# Designing a minibinder against an Alteromonadaceae DUF4304 protein

The target is a DUF4304 domain-containing protein from Alteromonadaceae.

Target sequence: MDKKLERSNADKVLRMLTNQIKALGFTRTKPTIWVREREHLVQFIHIHKFTFGPFFRIHTCVRPLNSELEFVALFGPIEQELNELARFEYAEEPSSIEKCASAMSQFISTCSEEWYSTLGTSTALLSSQSVLDAQEQMSLRESLDGKSKASNIERTRFLLKIA

Starting binder: MILRFRDSNSPATIRPARQKGRPVVVVYWTDEDGDEQQKTFRAKGYTTEELIALAAEDLDLEL

Predicted complex (target, then binder):
């Protein structure tokens, strides 16, 4: 596949995906990030575009609104905890674009949503099974205690481009 | 340790570390918007070398 066509088709897949997961409450805020705010958490999807072939990988992620991190950390399931390294492939044909976007949307509406409802809840994120490190867990606990810092929330909104 | 994305040849910094006595690998890179990204790779029973290979596969880095 020509590299220009590959990039153009990648953009089409991601635009179609954006429309398909809007009903789940996700808004695209960066070329590779879709966000959904839930209580004291930002649930976000990071999509990694590969050039080894015309395919994507989906990272299911969470960040406490009150996080003190000054960068975007992709906390979420990994291979031992939930994640299988799913690849979502597209091709030159226009029908492949819709199939790829639909497969990615299906993964988000099933696998990602399952994780958010089980191991991605505030309760689970404060447990021994948490994907969050100790500092991120403290930030989440502070939120639950009504002790969020406005500067932390502002930083999270800035880093994830939330309006 | 520095690896590179296959598509852009942009650098990614690989840092071995330990978390609760187990090996982990932390990967840092700058995304297309110029924003810093980080991902930690951990897997029960994996060596540091296996975690680096896992990170390279996940992020499409050239070993």
């Amino acid at each position: 596949m020509d590299k220009k066509l590959e990039r153009s088709n990648a953009d089409k897949v991601l635009r179609m995906l954006t429309n398909q997961i809007k009903a789940l409450g996700f808004t695209r805020t960066k070329p590779t990030i879709w966000v959904r705010e839930r209580e004291h958490l930002v649930q976000f999807i990071h999509i990694h575009k590969f050039t080894f072939g015309p395919f994507f990988r989906i990272h299911t992620c969470v960040r406490p609104l009150n996080s003190e991190l000054e960068f975007v950390a992709l906390f979420g399931p990994i291979e031992q905890e939930l994640n299988e390294l799913a690849r979502f492939e597209y091709a030159e044909e226009p029908s492949s674009i819709e199939k790829c976007a639909s497969a990615m949307s299906q993964f988000i509406s099933t696998c990602s949503e399952e994780w958010y409802s089980t191991l991605g809840t505030s309760t689970a994120l404060l447990s021994s099974q948490s994907v969050l490190d100790a500092q991120e867990q403290m930030s989440l606990r502070e939120s639950l205690d009504g002790k969020s810092k406005a500067s932390n929330i502002e930083r999270t909104r800035f880093l994830l481009k939330i309006a | 340790m520095i690896l590179r994305f296959r598509d852009s040849n942009s650098p990614a910094t690989i840092r071995p570390a330990r978390q609760k006595g187990r090996p982990v690998v932390v990967v840092y890179w700058t995304d297309e918007d110029g924003d810093e990204q980080q991902k930690t790779f951990r897997a029960k029973g994996y060596t540091t070398e296996e975690l680096i290979a896992l990170a390279a596969e996940d992020l499409d880095l050239e070993l």

Nothing here is measured in the lab: all structures and outcomes are computed predictions.

## D31K

D31K, in the binder's third strand, is predicted to weaken binding relative to the starting design, which remains the baseline. Asp31 forms a salt bridge with target Lys30, whereas the mutant cannot be placed reliably. Reversing the charge probably turns that attraction into repulsion.

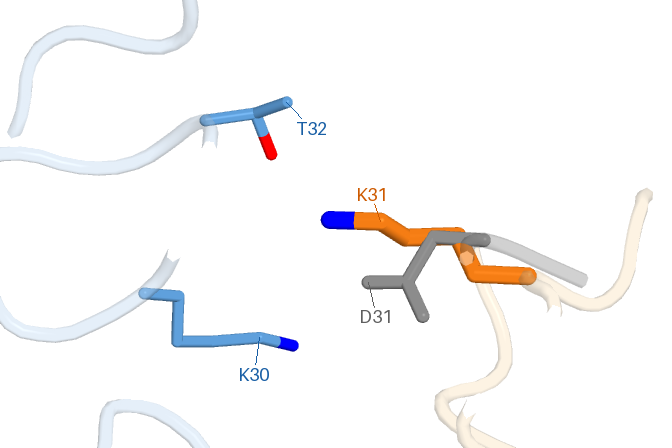
D31K laid onto the baseline pose near target Lys30 and Thr32, with the old side chain gray, the new one orange and target residues blue. The close-ups each come from a single predicted structure, whose polar contacts are dashed; the description keeps to bonds found in a majority of the models.

## R42K, G45S and E57I

Together, R42K, G45S and E57I come out behind in the prediction. In the baseline, loop residue Arg42 rests on target Ile78 and pairs with target Glu81, helix residue Glu57 pairs with target Arg87, and Gly45 has no lasting contact. The mutant's pose is uncertain. Disturbed salt bridges could explain this, but no single substitution can be blamed.

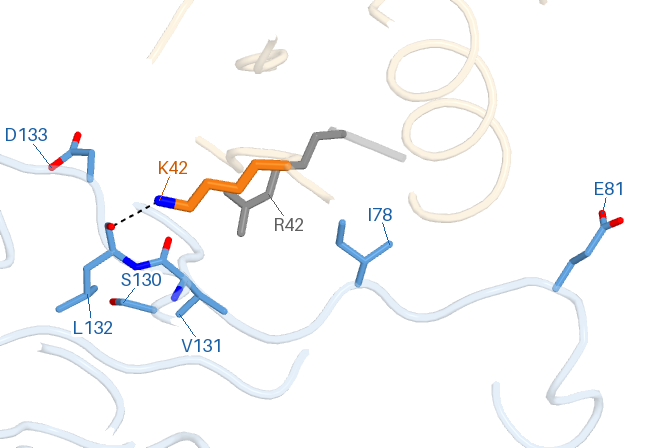
R42K beside target Ile78, Glu81 and Ser130 to Asp133.

## E36F

With E36F, predicted binding is essentially unchanged, so Glu36 stays. This fourth-strand residue shares a backbone hydrogen bond with target Val72, while phenylalanine instead lies against target Phe71. The aromatic contact may only offset what is lost, including binder Gln37's packing on target Val72.

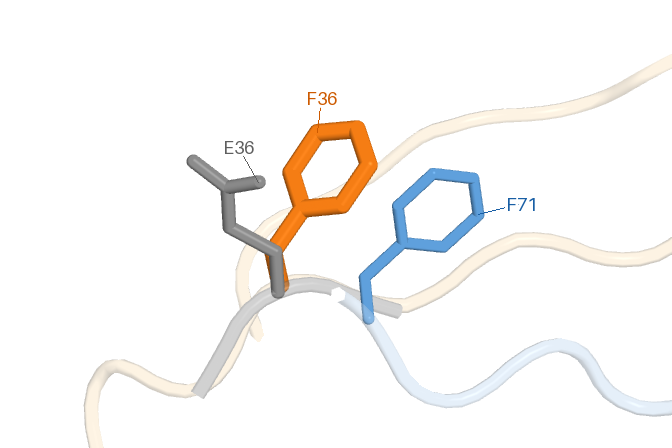
E36F next to target Phe71.

## L59V

The modelled interaction gets weaker with L59V, and the mutant is dropped. Leu59, in the binder's helix, meets target His48 through both packing and a backbone hydrogen bond. Valine is shorter and less suited to a helix, which may be why no dependable pose emerges.

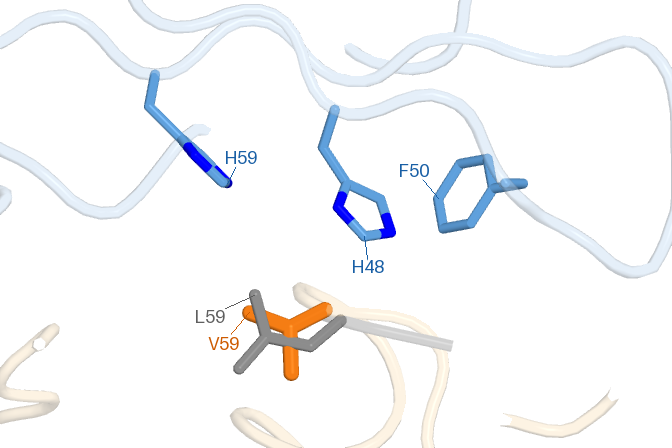
L59V with target His48, Phe50 and His59.

## D33N and K39L

Predicted affinity decreases with D33N and K39L, and neither is kept. The binder's loop residue Asp33 normally touches target Pro31, and its fourth-strand Lys39 lies along target Leu74. Both substitutions remove a charge, but the mutant's placement is too uncertain to show which matters.

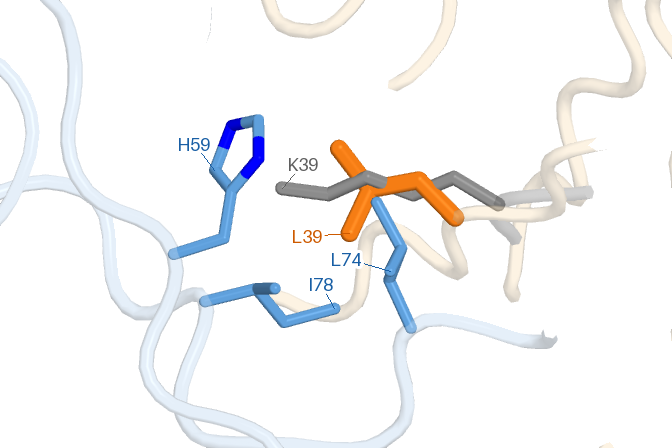
K39L among target His59, Leu74 and Ile78.

## D7G

D7G is predicted to strengthen binding greatly, and this mutant becomes the baseline. Asp7, in a binder loop, presses on target Thr51 and hydrogen-bonds to it through the backbone. Glycine only grazes target Thr51 and Phe52. Elsewhere, binder Arg42 gains packing and a hydrogen bond with target Val131, while some contacts with target Val72 disappear. The contacts do not readily explain so large a gain; glycine may let the loop relax.

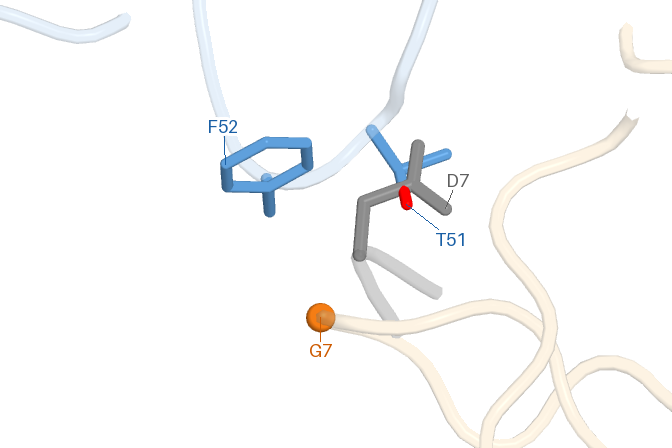
D7G near target Thr51 and Phe52, with the old binder laid onto the new pose.

## G7R, S8R and D35N

The mutant carrying G7R, S8R and D35N falls far behind in the prediction and is discarded. Two small loop residues that skim target Thr51 become bulky and positive, and binder Asp35 loses the charge that pairs it with target Lys30. No reliable pose remains, possibly through loop crowding, the missing salt bridge or both.

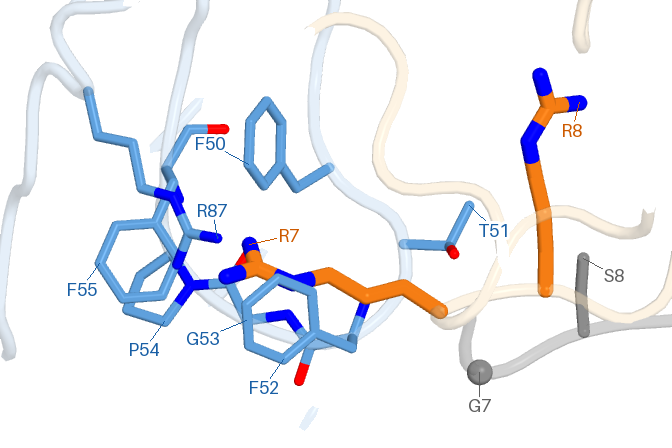
G7R and S8R laid onto the baseline pose, near target Phe50 to Phe55 and Arg87.

## K39T

K39T alone sharply reduces predicted binding, so lysine stays. In this baseline, Lys39 lies against target His59 and Leu74; with threonine, the binder has no convincing placement. Threonine generally suits strands, so the likelier problem is the loss of lysine's reach or charge.

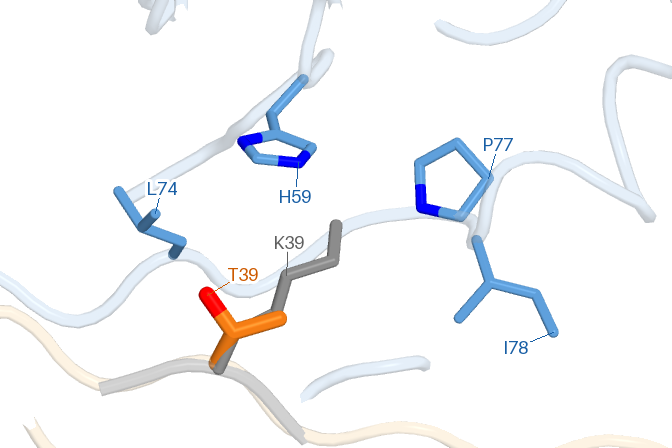
K39T with target His59, Leu74, Pro77 and Ile78.

## A43V

A43V leaves predicted affinity about level and is not adopted. Ala43, in a binder loop, has no consistent partner, while valine reaches target Ile78. Among other shifts, binder Lys39 loses its packing on target His59 and binder Arg42 its packing on target Val131, so gains and losses may cancel.

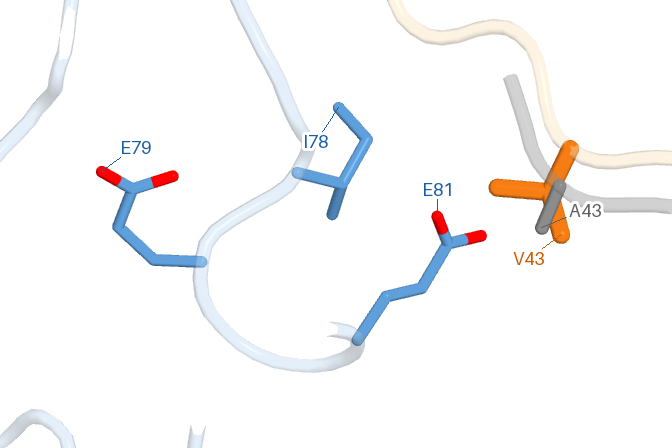
A43V beside target Ile78, Glu79 and Glu81.

## D58L and L59F

The modelled interaction gets much weaker with D58L and L59F, and the baseline stands. Binder Asp58 ordinarily forms a salt bridge with target Arg57 and a hydrogen bond with target His59, while binder Leu59 sits on target His48. The mutant docks differently, with Leu58 on target Val72 and Leu74 and Phe59 on target Phe71. The more hydrophobic helix appears to lose its anchor and move onto the surface used by the fourth strand.

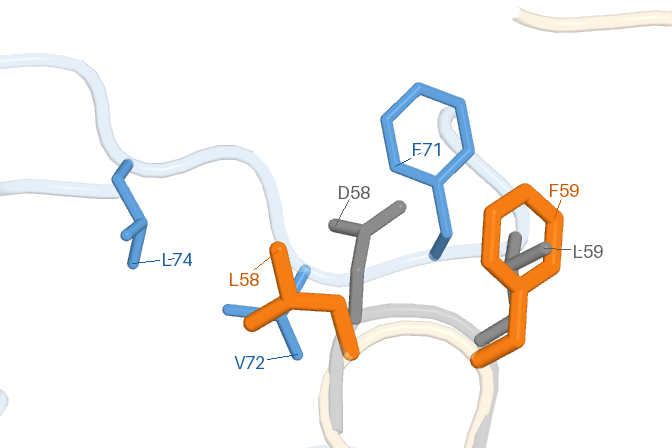
D58L and L59F with target Phe71, Val72 and Leu74, the old binder laid onto the new pose.

## D33I and R42Q

Combining D33I with R42Q lowers predicted affinity steeply, and both are dropped. Ile33 preserves the contact with target Pro31. Gln42, however, only brushes target Ile78 and Val131, losing arginine's packing and hydrogen bond with Val131. That suggests a cost at binder position 42, although neither substitution is tested alone.

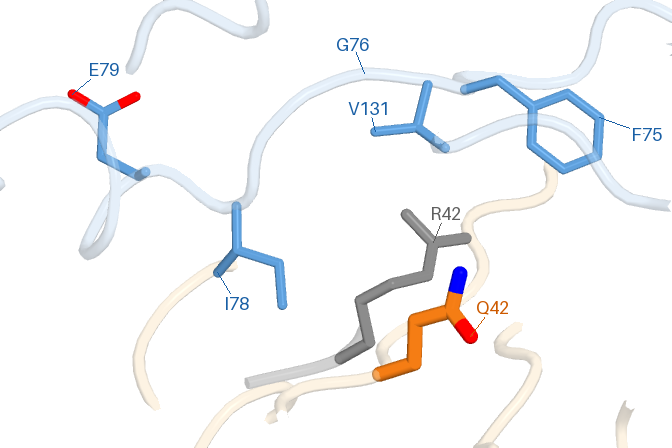
R42Q near target Phe75, Ile78 and Val131.

## Q19R and E36D

Q19R with E36D comes out ahead in the prediction, and both enter the baseline. In the second strand, Gln19 hardly reaches target Asp133, whereas the longer, positive arginine settles against that acid. Binder position 36 makes only glancing contact with target Val72 either way. Charge complementarity is a plausible explanation, but the gain belongs to the pair.

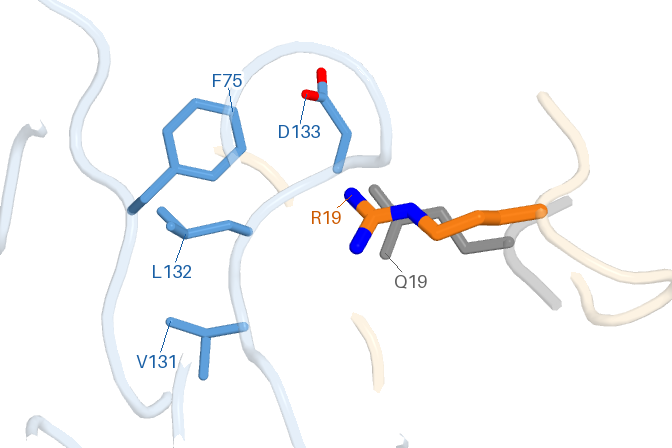
Q19R with target Phe75, Val131, Leu132 and Asp133.

## Y46H, L54E and L59G

Y46H, L54E and L59G are together predicted to weaken binding severely, and none is kept. In the baseline, Tyr46 hydrogen-bonds to target Gln80, Leu54 nestles among target Ile78, Gln80 and Leu85, and Leu59 covers target His48. The mutant has no trustworthy pose. A charge on a largely hydrophobic patch and a glycine in the helix are both likely liabilities.

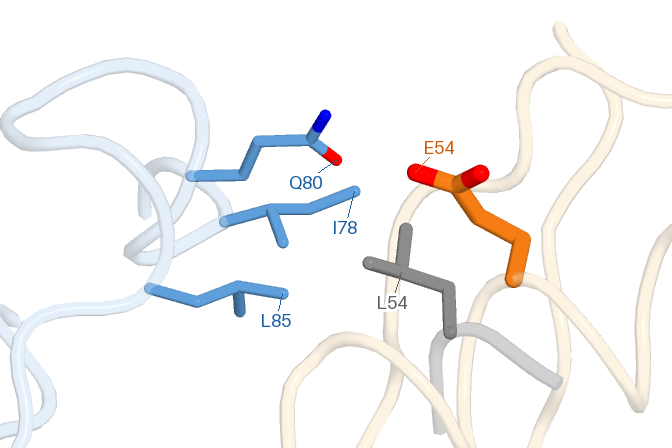
L54E laid onto the baseline pose among target Ile78, Gln80 and Leu85.

## R19Q and D58Y

Predicted binding is greatly reduced by R19Q and D58Y, leaving the baseline as it is. Gln19 gives up the contact with target Asp133. Tyr58 lies against target Arg57, His59 and Glu79, but lacks aspartate's salt bridge to Arg57 and hydrogen bond to His59. Removing the like charge near Glu79 and adding hydrogen bonds elsewhere apparently cannot make up for these losses.

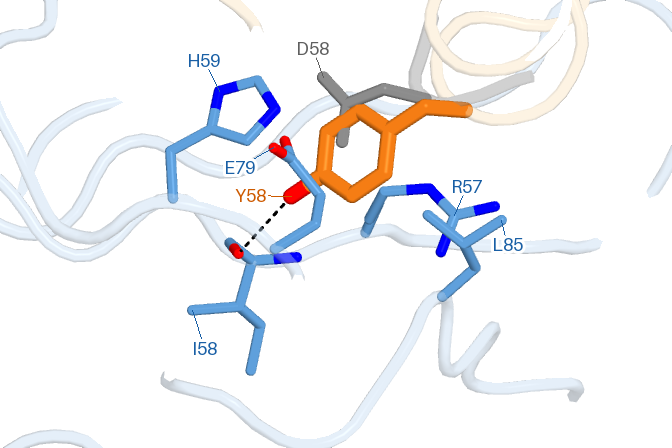
D58Y beside target Arg57, His59 and Glu79.

## K39R and D60G

Predicted affinity increases with K39R and D60G, which are carried forward. Arg39 retains lysine's packing on target His59 and Leu74 and adds hydrogen bonds to the target backbone at Leu74 and Pro77. Gly60 largely gives up aspartate's contact with target Phe50. Arginine's extra hydrogen-bond donors may drive the gain, though the glycine could also contribute.

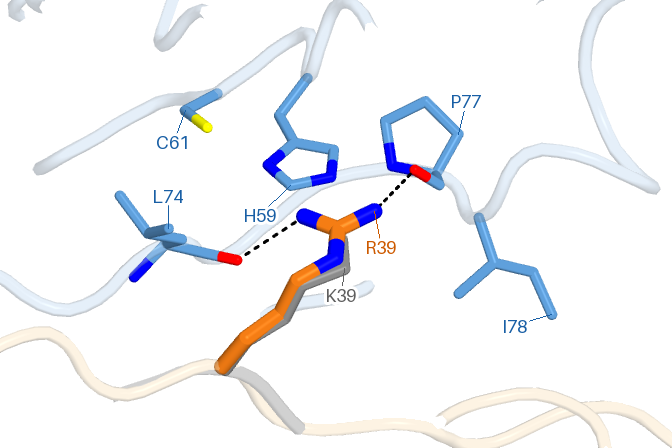
K39R among target His59, Leu74, Pro77 and Ile78.

## R6P and K20M

The modelled interaction holds roughly steady with R6P and K20M, so neither is adopted. Pro6 keeps the loop's backbone hydrogen bond to target Thr51 and its packing on target Phe52, but cannot donate a backbone hydrogen bond and loses the one to Phe52. Binder position 20 has no stable partner before or after. Arg6's side chain seems replaceable.

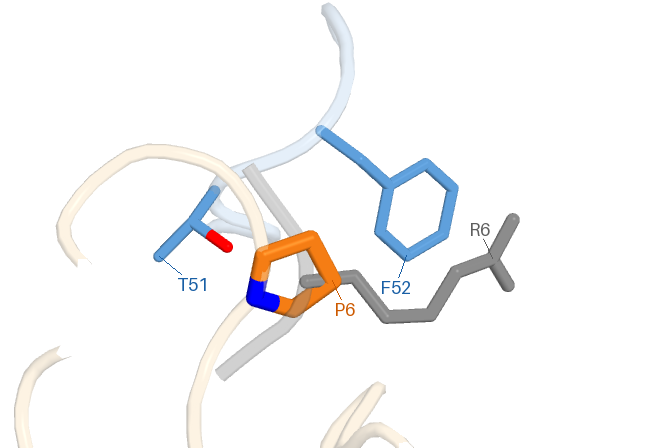
R6P against target Thr51 and Phe52.

## D31E, Q37L and F41Y

Predicted binding is improved by D31E, Q37L and F41Y, and all three join the baseline. Where Asp31 only skims target Thr32, the longer Glu31 hydrogen-bonds to target Thr32 and His46. Leu37 replaces glutamine's faint contacts with packing on target His46, Val72 and Leu74. Tyr41 rests on target Ile78, as phenylalanine does. Binder Gln38 also gains a backbone hydrogen bond with target Val72. Better reach and hydrophobic fit may both help, but their shares cannot be separated.

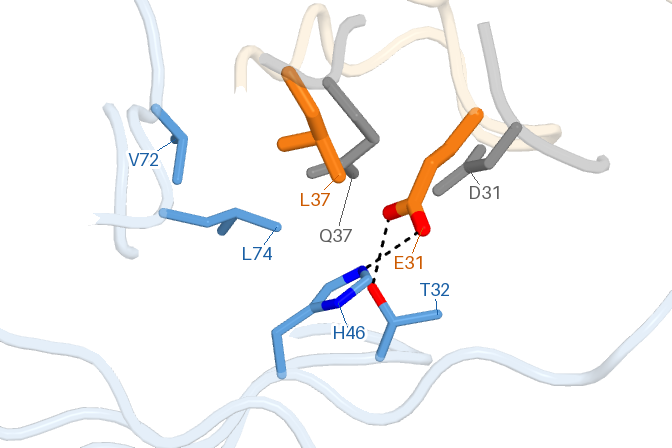
Q37L and D31E with target Thr32, His46, Val72 and Leu74.

## R39T and G60W

R39T and G60W put the mutant far behind in the prediction, and both are rejected. Thr39 contacts only target Leu74, losing arginine's hydrogen bonds to target His59 and Pro77 and its packing on His59 and Ile78. Trp60 lies against target Phe50 and Phe52 without rescuing the result. As with K39T, threonine looks too short for this site.

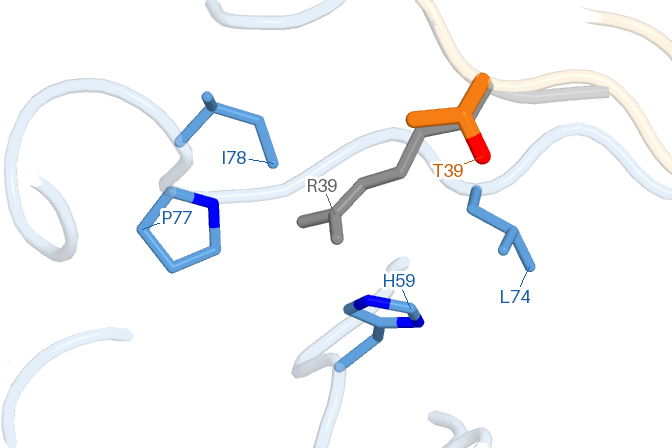
R39T near target His59, Leu74, Pro77 and Ile78.

## The final design

The best design carries D7G, Q19R, D31E, E36D, Q37L, K39R, F41Y and D60G. It comes out far ahead of the start in the prediction, with a confidently modelled interface.

Final sequence: MILRFRGSNSPATIRPARRKGRPVVVVYWTEEDGDDLQRTYRAKGYTTEELIALAAEDLGLEL

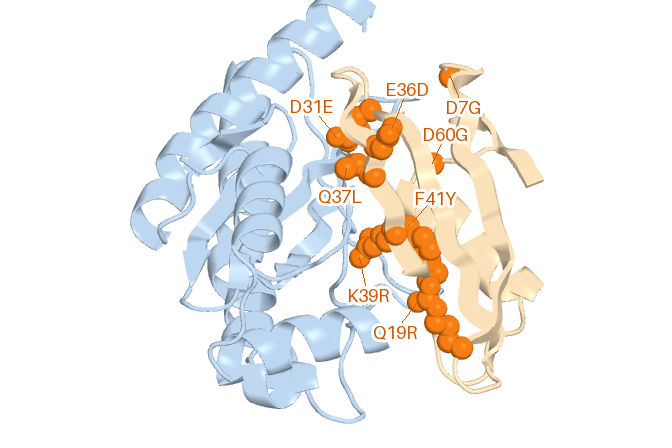
The whole final complex, with the target pale blue, the binder pale orange and side chains that differ from the start as orange spheres.

## What this target wants from a binder

The predictions favor a binder strand whose backbone, at positions 36 and 38, pairs with target Val72 and Leu74. Hydrophobic Trp29 and Leu37 cover that patch, and an aromatic residue at 41 meets target Ile78. Binder position 39 does best with a long, positive hydrogen-bond donor such as arginine.

The helix supplies a second anchor: Leu54 on target Ile78, Asp58 with target Arg57 and His59, and Leu59 on target His48. Around the edges, the favored design places Glu31 by target Thr32 and His46, Asp35 by target Lys30 and Arg19 by target Asp133, with glycine at loop position 7.

The predictions argue against threonine at binder position 39, valine at 59 and lysine at 31. Less directly, from combined substitutions, they also disfavor replacing Asp58 or Arg42, putting a charge at 54 and adding arginines at 7 and 8. Extra hydrophobic contact at 36 or 43 brings no predicted benefit.